The target is a bacterial DUF4160 domain-containing protein.

Target sequence: MSRWKRAGVIVVLYSTDHDPRHVHVFEDGKRLLKFDLESWTVMEGKLTSKARKALDGLRQEGVFDEKSKVQGD

Starting minibinder sequence: SSSAELREALKAIVEDFLKKNGKPPSEKAHEKFKKKVLAVLKQLVEVGDENAEEFKEFEYIMQAAEPSEGVEVARELAEFLN

Structure prediction before any mutation:
């Protein structure tokens, strides 16, 4: 399990979750959305400006590019 | 119960679960574990534990966790409580 705190949200990536590869985003004490890392779209819930900022920042940091899913070129 | 007693209770619940459920648990086992963990996390937050913010975050994560995810949360909690 990987966990990041950015811009007032928590982003969680489980190693055991099924396809598509996605994160759970928590804001204001609630899980707001599931977000598809492959298509870069909302799977469930609503994308707030805080959640968007956090996800874009994490993507730019390269934290989603790893380690078990590197072949995505 | 004191903050220290609540942390020890949480540690015991998590360690027992991990010993019994090294694989994805049944839905019933997961829900039983989730209820026990959430009850203690809420109490840790209410008593103002020095890590109340982190325990509140674990409350949110555990509330949303599915059975396969619950084992990963349990491992993260065990590591945090060490």

All structures and changes in binding described here are computed predictions, and none has been confirmed by measurement.

## Variant 1: S68D+E69D

Both mutations lie in binder helix 4, where Ser68 grazes target Thr16, and Glu69 rests on target Tyr14, hydrogen-bonds to His24 and sits near the like-charged Asp17. Computationally, the binder carrying S68D+E69D binds very unfavorably compared with the starting design. No reliable binding pose emerges. Two carboxylates beside target Asp17 probably add to the repulsion there.

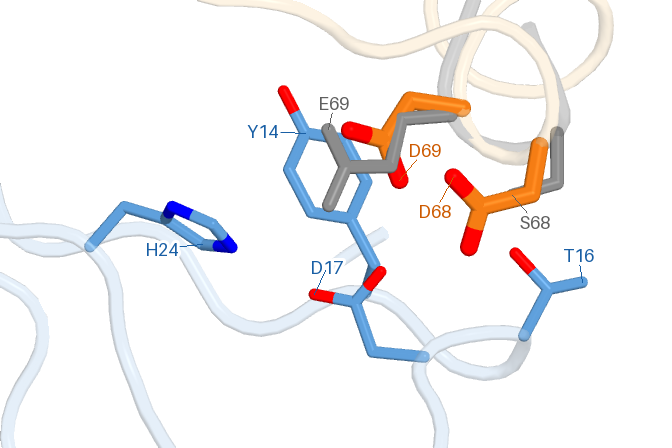
S68D+E69D laid onto the starting pose near target Tyr14, Thr16, Asp17 and His24, with old side chains gray, new ones orange and target residues blue. The close-ups each come from a single predicted structure, whose polar contacts are dashed; some don't hold up in repeat predictions, and the text doesn't count them.

## Variant 2: E69Y+E76Q

Binder helix 4 gives up two acids: Glu69, which hydrogen-bonds to target His24, and Glu76, which touches target Met1 and forms a salt bridge with Arg3. Assessed for binding, this variant is predicted to bind far less strongly than the starting design. Its position on the target is uncertain. Losing the salt bridge, introducing a bulky ring, or both may be responsible.

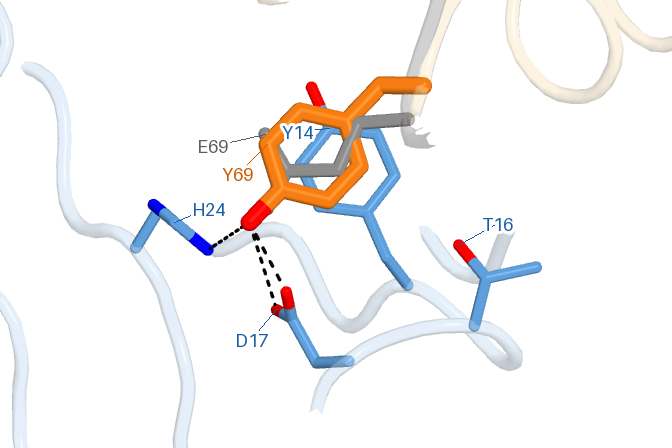
E69Y beside target Tyr14, Thr16, Asp17 and His24.

## Variant 3: E57K+Y60W

In binder helix 3, Glu57 forms salt bridges with target Arg3 and Lys5 and touches Ile10, while Tyr60 lies against target Gly29. Predicted binding after E57K+Y60W is much weaker, and the complex has no well-defined arrangement. A lysine facing two basic residues is a likely cause, although the larger tryptophan may contribute.

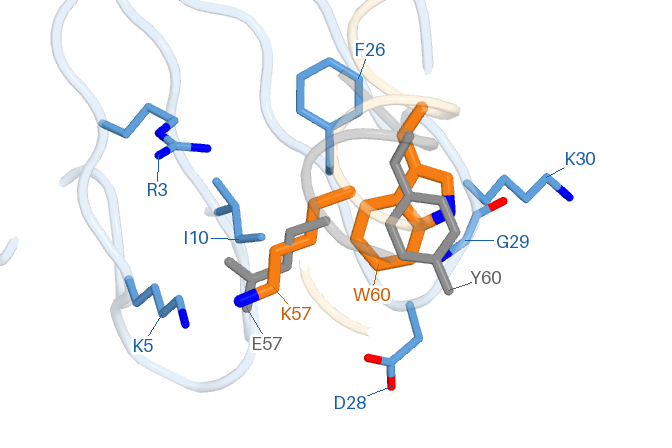
E57K+Y60W with target Arg3, Lys5, Ile10, Phe26 and Gly29.

## Variant 4: A65K+E69R

Binder Ala65, in the loop between helices 3 and 4, only brushes target Tyr14, while Glu69 contacts that ring and target His24. With A65K+E69R, the binder is expected to hold the target far less firmly. The new contacts cannot be assigned. Positive charge might seem suited to the neighborhood of target Asp17, but these long side chains may not fit there.

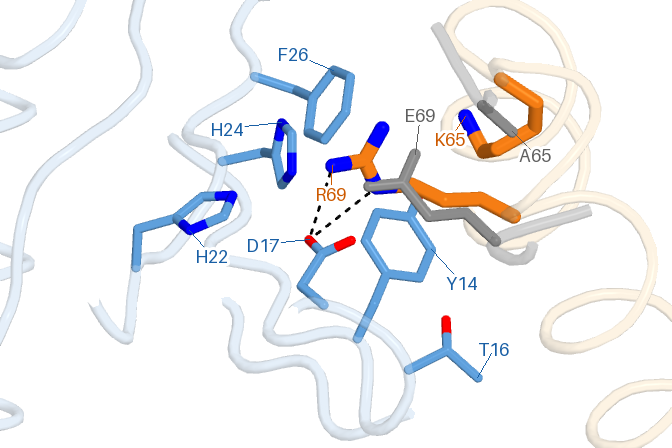
A65K+E69R near target Tyr14, Asp17, His22, His24 and Phe26.

## Variant 5: E72Q+E76V

Binder Glu72, in helix 4, hydrogen-bonds to the backbone of target Met1, Ser15 and Thr16 and to the hydroxyls of the last two. A turn away, Glu76 pairs with target Arg3. In the computation, the binder carrying E72Q+E76V compares very unfavorably with the starting design and finds no dependable pose. An amide may be a poor substitute for a carboxylate among these hydrogen-bond donors, and valine cannot form a salt bridge.

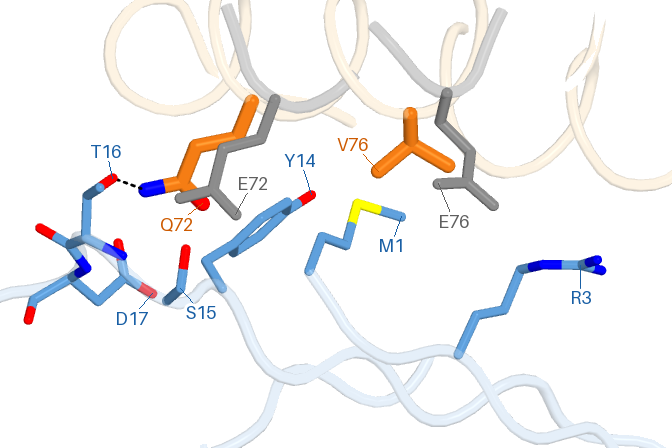
E72Q+E76V facing target Met1, Arg3, Ser15 and Thr16.

## Variant 6: Y60A+E72D

Two binder side chains shrink: Tyr60, which touches target Gly29, and Glu72, which bonds to target Met1, Ser15 and Thr16. The variant is predicted to bind less strongly than the starting design.

Ala60 fits against target Phe26 and Gly29. Asp72 keeps hydrogen bonding only to the Ser15 backbone, and binder Val73 leaves target Tyr14. Since the charge is unchanged, glutamate's reach appears to matter, though the two mutations are not tested separately.

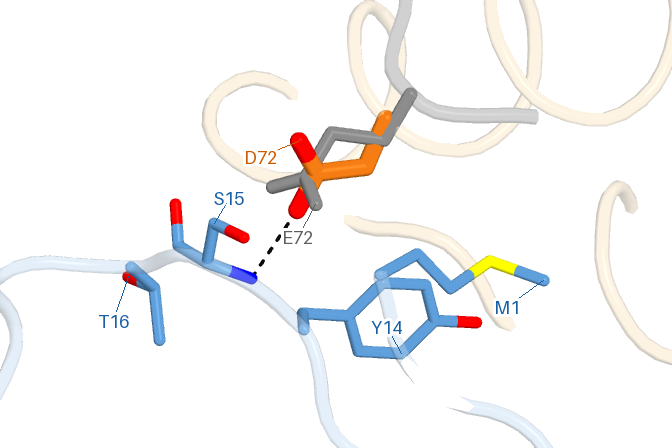
E72D beside target Met1, Tyr14, Ser15 and Thr16.

## Variant 7: E66T+E69S

Small hydroxyl residues replace binder Glu66, a loop residue paired with target Lys34, and Glu69, which meets target Tyr14 and His24. Modelled binding after E66T+E69S is much weaker, with no trustworthy placement of the binder. Removing the charge near target Asp17 apparently cannot make up for the salt bridge and packing that the longer residues provide.

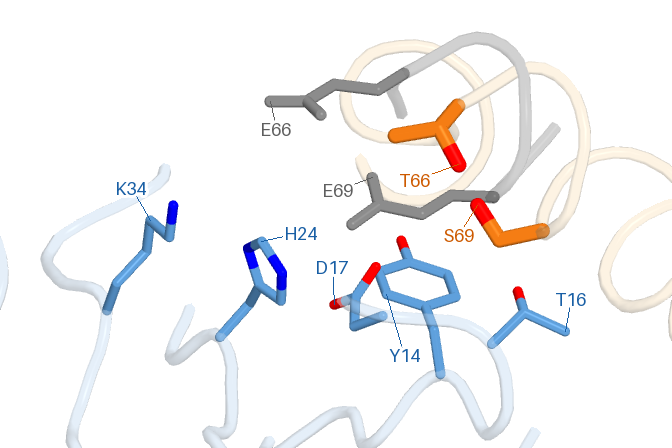
E66T+E69S with target Tyr14, Asp17, His24 and Lys34.

## Variant 8: F58Y+E66Y

Phe58 in binder helix 3 makes glancing contact with target Arg3, and binder Glu66 pairs with target Lys34. With F58Y+E66Y, the binder is predicted to hold the target less firmly.

Tyr58 now lies against target Arg3 and Tyr66 against target Arg31. However, the Lys34 salt bridge disappears, as does that between binder Glu76 and Arg3, and binder Ala64 and Glu72 lose some packing. The aromatic contacts seem to be worth less than those they displace.

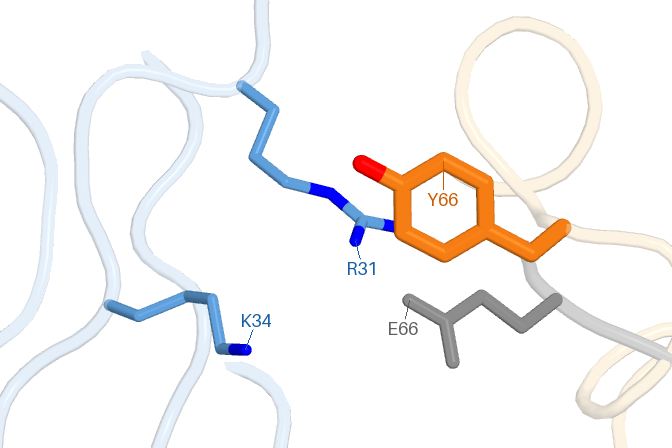
E66Y near target Arg31 and Lys34.

## Variant 9: I61K+E76P

Ile61 in binder helix 3 nestles against target Met1, Val12 and Phe26, while binder Glu76 contacts Met1 and Arg3. Computationally, the binder carrying I61K+E76P binds far less favorably than the starting design. No clear bound arrangement results. Either mutation could explain this: lysine brings a charge to a hydrophobic patch, and proline both removes a salt bridge and tends to break helices.

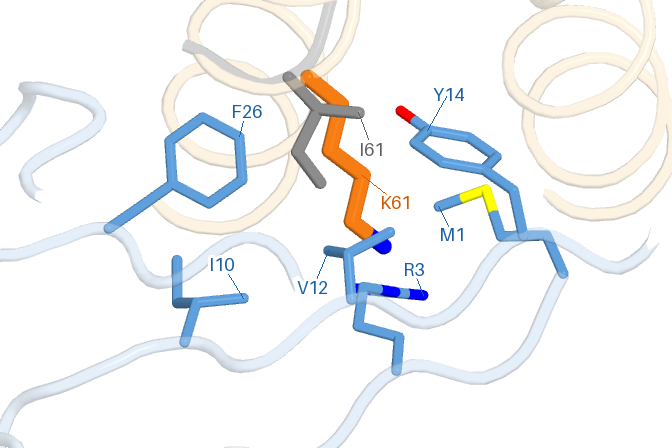
I61K laid onto the starting pose among target Met1, Val12, Tyr14 and Phe26.

## Variant 10: Q63K+E69H

Gln63 in binder helix 3 has no lasting contact with the target; Glu69 touches target Tyr14 and His24, close to Asp17. When binding is computed for Q63K+E69H, the variant binds more strongly than the starting design. It becomes the best design so far, and both mutations are carried forward.

His69 stays against target Tyr14 and trades the His24 bond for packing and a hydrogen bond with Asp17, while binder Ala64 loses touch with target Arg31. Lys63 finds no steady partner, so His69 is the likelier contributor. Its compact ring may combine fit and hydrogen bonding in a way that aspartate, tyrosine, arginine and serine do not.

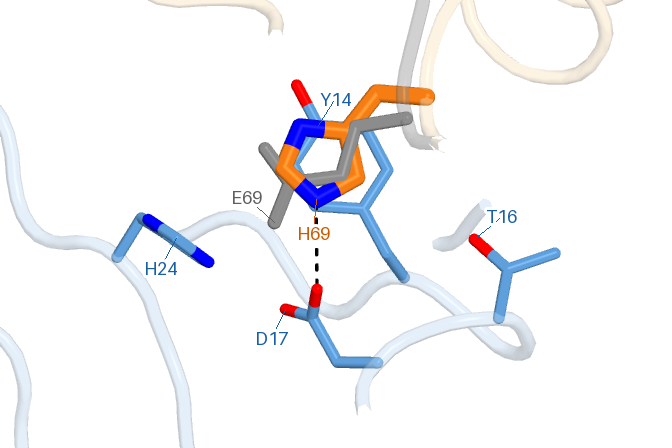
E69H beside target Tyr14, Thr16, Asp17 and His24.

## Variant 11: E57S+I61M

In the best design so far, binder Glu57 pairs with target Arg3 and Lys5, and Ile61 rests on target Met1 and Val12. Binding after E57S+I61M is predicted to be much weaker.

Ser57 hydrogen-bonds to Arg3, Met61 touches Met1, Arg3 and Val12, and binder Glu54 takes over the salt bridges. With so much replaced, the contacts do not readily explain the size of the loss.

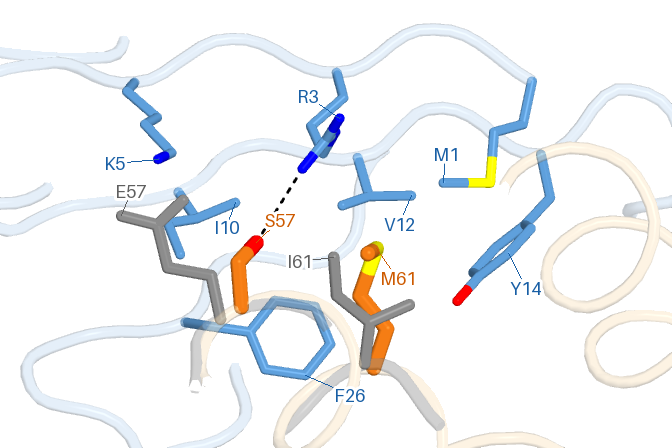
E57S+I61M facing target Met1, Arg3, Lys5, Ile10 and Val12.

## Variant 12: Y60A+A64D

One turn apart on binder helix 3, Tyr60 touches target Gly29 and Ala64 touches target Phe26. With Y60A+A64D, the binder is expected to hold the target more firmly, and both mutations join the best design so far.

Asp64 remains against Phe26 while adding a hydrogen bond to target His24 and a salt bridge with Arg31. Ala60 contacts both Phe26 and Gly29. The new polar pairing plausibly drives the gain, perhaps helped by the smaller neighbor. That Y60A is acceptable here also points toward E72D as the liability in variant 6.

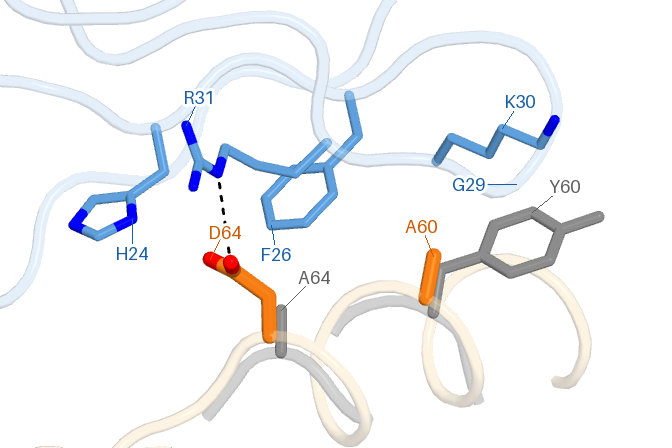
Y60A+A64D with target His24, Phe26, Gly29 and Arg31.

## Variant 13: D64R+E66N

Binder Asp64 engages target His24, Phe26 and Arg31, whereas Glu66 now scarcely reaches target Lys34. Computationally, the binder carrying D64R+E66N compares very unfavorably with the best design so far and cannot be placed with confidence. Because Glu66 makes so little contact, the charge reversal opposite Arg31 is the more probable cause.

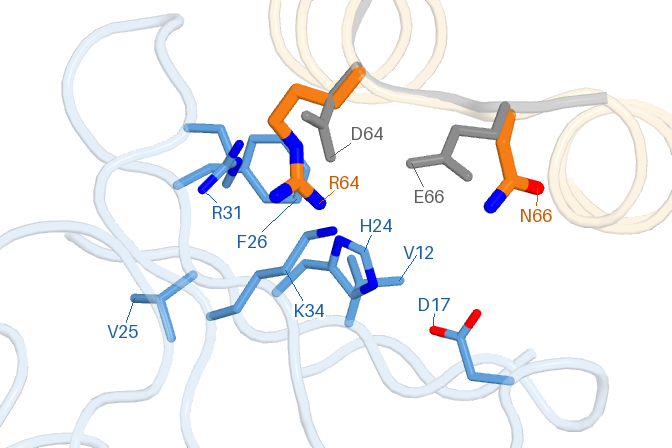
D64R+E66N laid onto the earlier design's pose near target His24, Phe26, Arg31 and Lys34.

## Variant 14: E72L+E76N

Binder Glu72 still hydrogen-bonds to target Met1, Ser15 and Thr16, and Glu76 still pairs with target Arg3. The E72L+E76N variant is predicted to bind far less strongly than the best design so far. Its pose is unresolved. A leucine side chain forms no hydrogen bonds, and asparagine is short and neutral, so helix 4 probably loses both attachments.

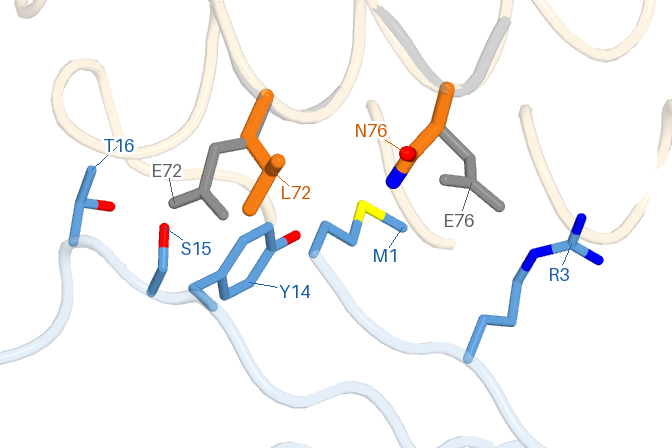
E72L+E76N laid onto the earlier design's pose beside target Met1, Arg3, Ser15 and Thr16.

## Variant 15: K56R+S68H

Lys56 in binder helix 3 has no consistent target partner, and Ser68 makes a backbone hydrogen bond with target Thr16. Computed binding after K56R+S68H is stronger, and both mutations are kept.

His68 preserves the backbone bond, leans on Thr16 and hydrogen-bonds to target Asp17, which now engages two binder histidines. Arg56 only skims target Gly29, so the fuller contact with the Thr16–Asp17 loop is the likelier source of the gain.

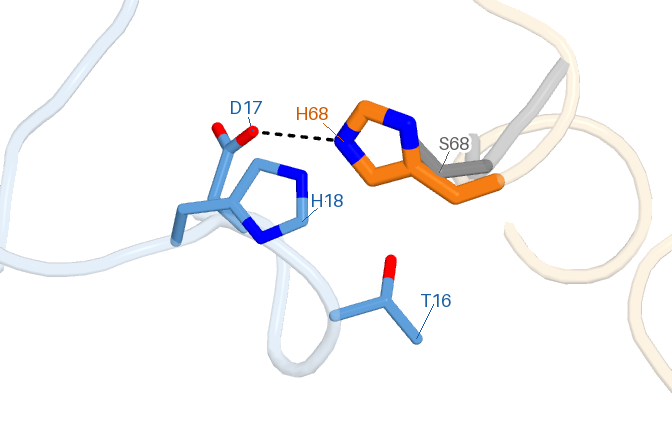
S68H beside target Thr16, Asp17 and His18.

## Variant 16: A60L+F80L

Binder Ala60 sits against target Phe26 and Gly29, while Phe80 in helix 4 makes no regular contact with the target. With A60L+F80L, the modelled binder holds the target less firmly than the best design so far.

Leu60 touches the same residues as alanine, Leu80 gains no partner, and binder Glu53 loses a salt bridge with target Lys5. Extra bulk at position 60 may shift helix 3, or F80L may disturb the binder's own packing.

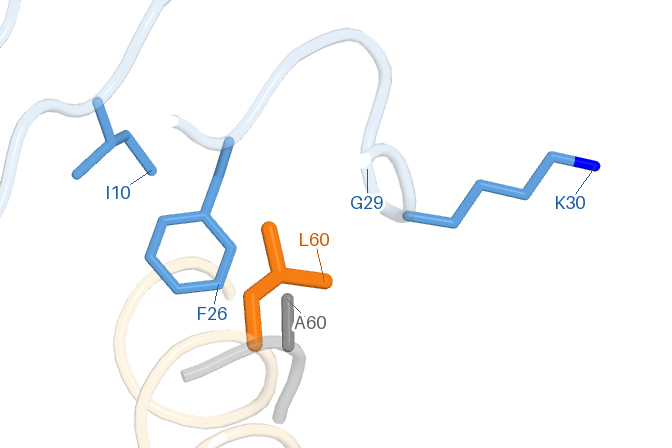
A60L near target Ile10, Phe26, Gly29 and Lys30.

## Variant 17: D64E+H69I

Binder Asp64 bonds to target His24 and Arg31, and His69 rests on target Tyr14 while hydrogen-bonding to Asp17. By prediction, the binder carrying D64E+H69I binds unfavorably compared with the best design so far.

Glu64 retains only its packing against target Phe26. Ile69 touches Tyr14 and Asp17 without a hydrogen bond, and binder His68 and Glu72 lose contacts with target Thr16. Preserving charge at one site and packing at the other seems insufficient without the polar geometry.

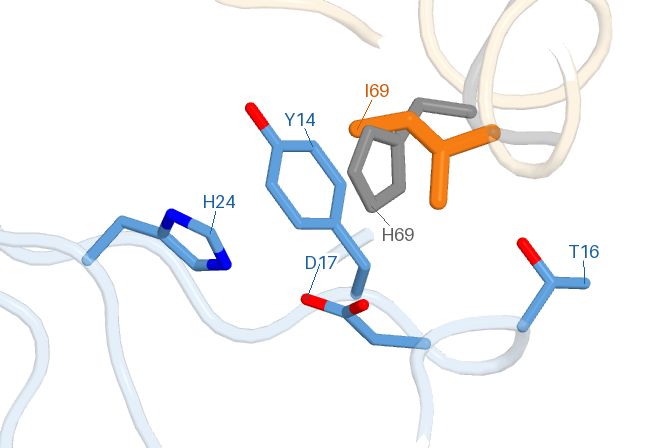
H69I beside target Tyr14, Thr16, Asp17 and His24.

## Variant 18: A60F+H68K

Binder Ala60 contacts target Phe26 and Gly29, and His68 engages target Thr16 and Asp17. Assessed against the best design so far, the A60F+H68K variant is predicted to bind less strongly.

Phe60 reaches no new partner. Lys68 forms a salt bridge with Asp17, and binder Glu57 regains one with target Arg3, but both Lys68 and binder Glu72 lose hold of Thr16. The added charge pairs apparently do not repay the lost hydrogen bonds and packing.

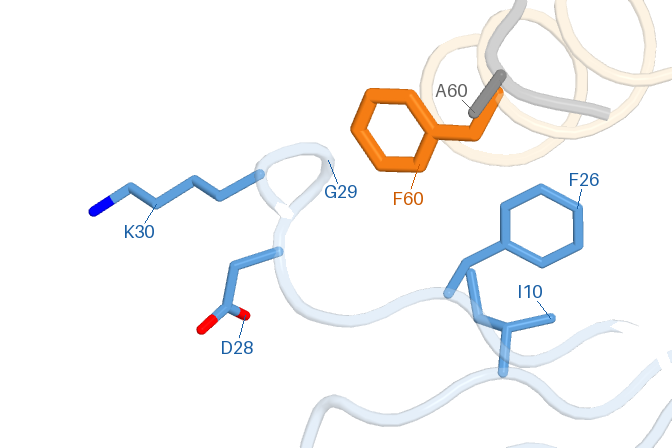
A60F near target Ile10, Phe26, Asp28, Gly29 and Lys30.

## What the target asks of a binder

The best design overall is variant 15, which carries K56R+Y60A+Q63K+A64D+S68H+E69H. It is predicted to bind far better than the starting design, with a confidently modelled interface.

Final sequence: SSSAELREALKAIVEDFLKKNGKPPSEKAHEKFKKKVLAVLKQLVEVGDENAEEFREFEAIMKDAEPHHGVEVARELAEFLN

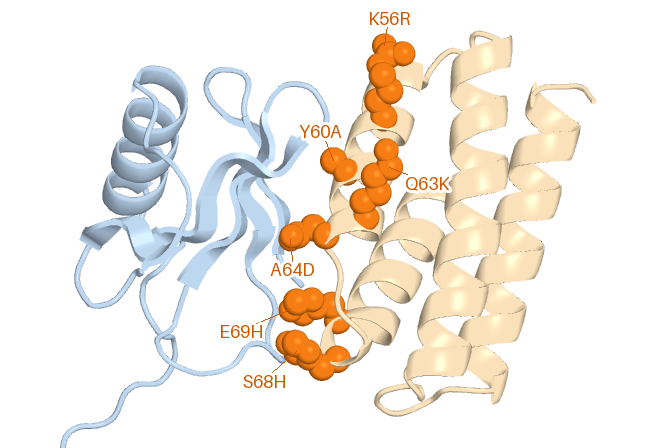
The final complex, with the target pale blue, the binder pale orange and side chains that differ from the start as orange spheres.

On binder helix 3, the predictions favor a small hydrophobic center flanked by acids. Ile61 covers target Met1, Val12 and Phe26, and alanine suffices at position 60, against Phe26 and Gly29. On one side, Glu53 and Glu57 pair with target Lys5; on the other, the short carboxylate of Asp64 meets target His24 and Arg31.

On helix 4, they favor closely fitted hydrogen bonds to the target loop from Tyr14 to Asp17. Histidines at 68 and 69 both pack and bond there, Glu72 has the reach to link target Met1, Ser15 and Thr16, and Val73 rests on target Tyr14. Glu76 adds a salt bridge with target Arg3.

The predictions disfavor positive charge at binder positions 57, 61 and 64, acids clustered beside target Asp17, added bulk at 60, and replacement of Glu72 or Glu76. Even exchanges between aspartate and glutamate, at 64 and 72, accompany weaker predicted binding. Because every variant changes two residues, these single-position preferences remain inferences, but together they suggest that side-chain length and shape matter alongside complementary charge.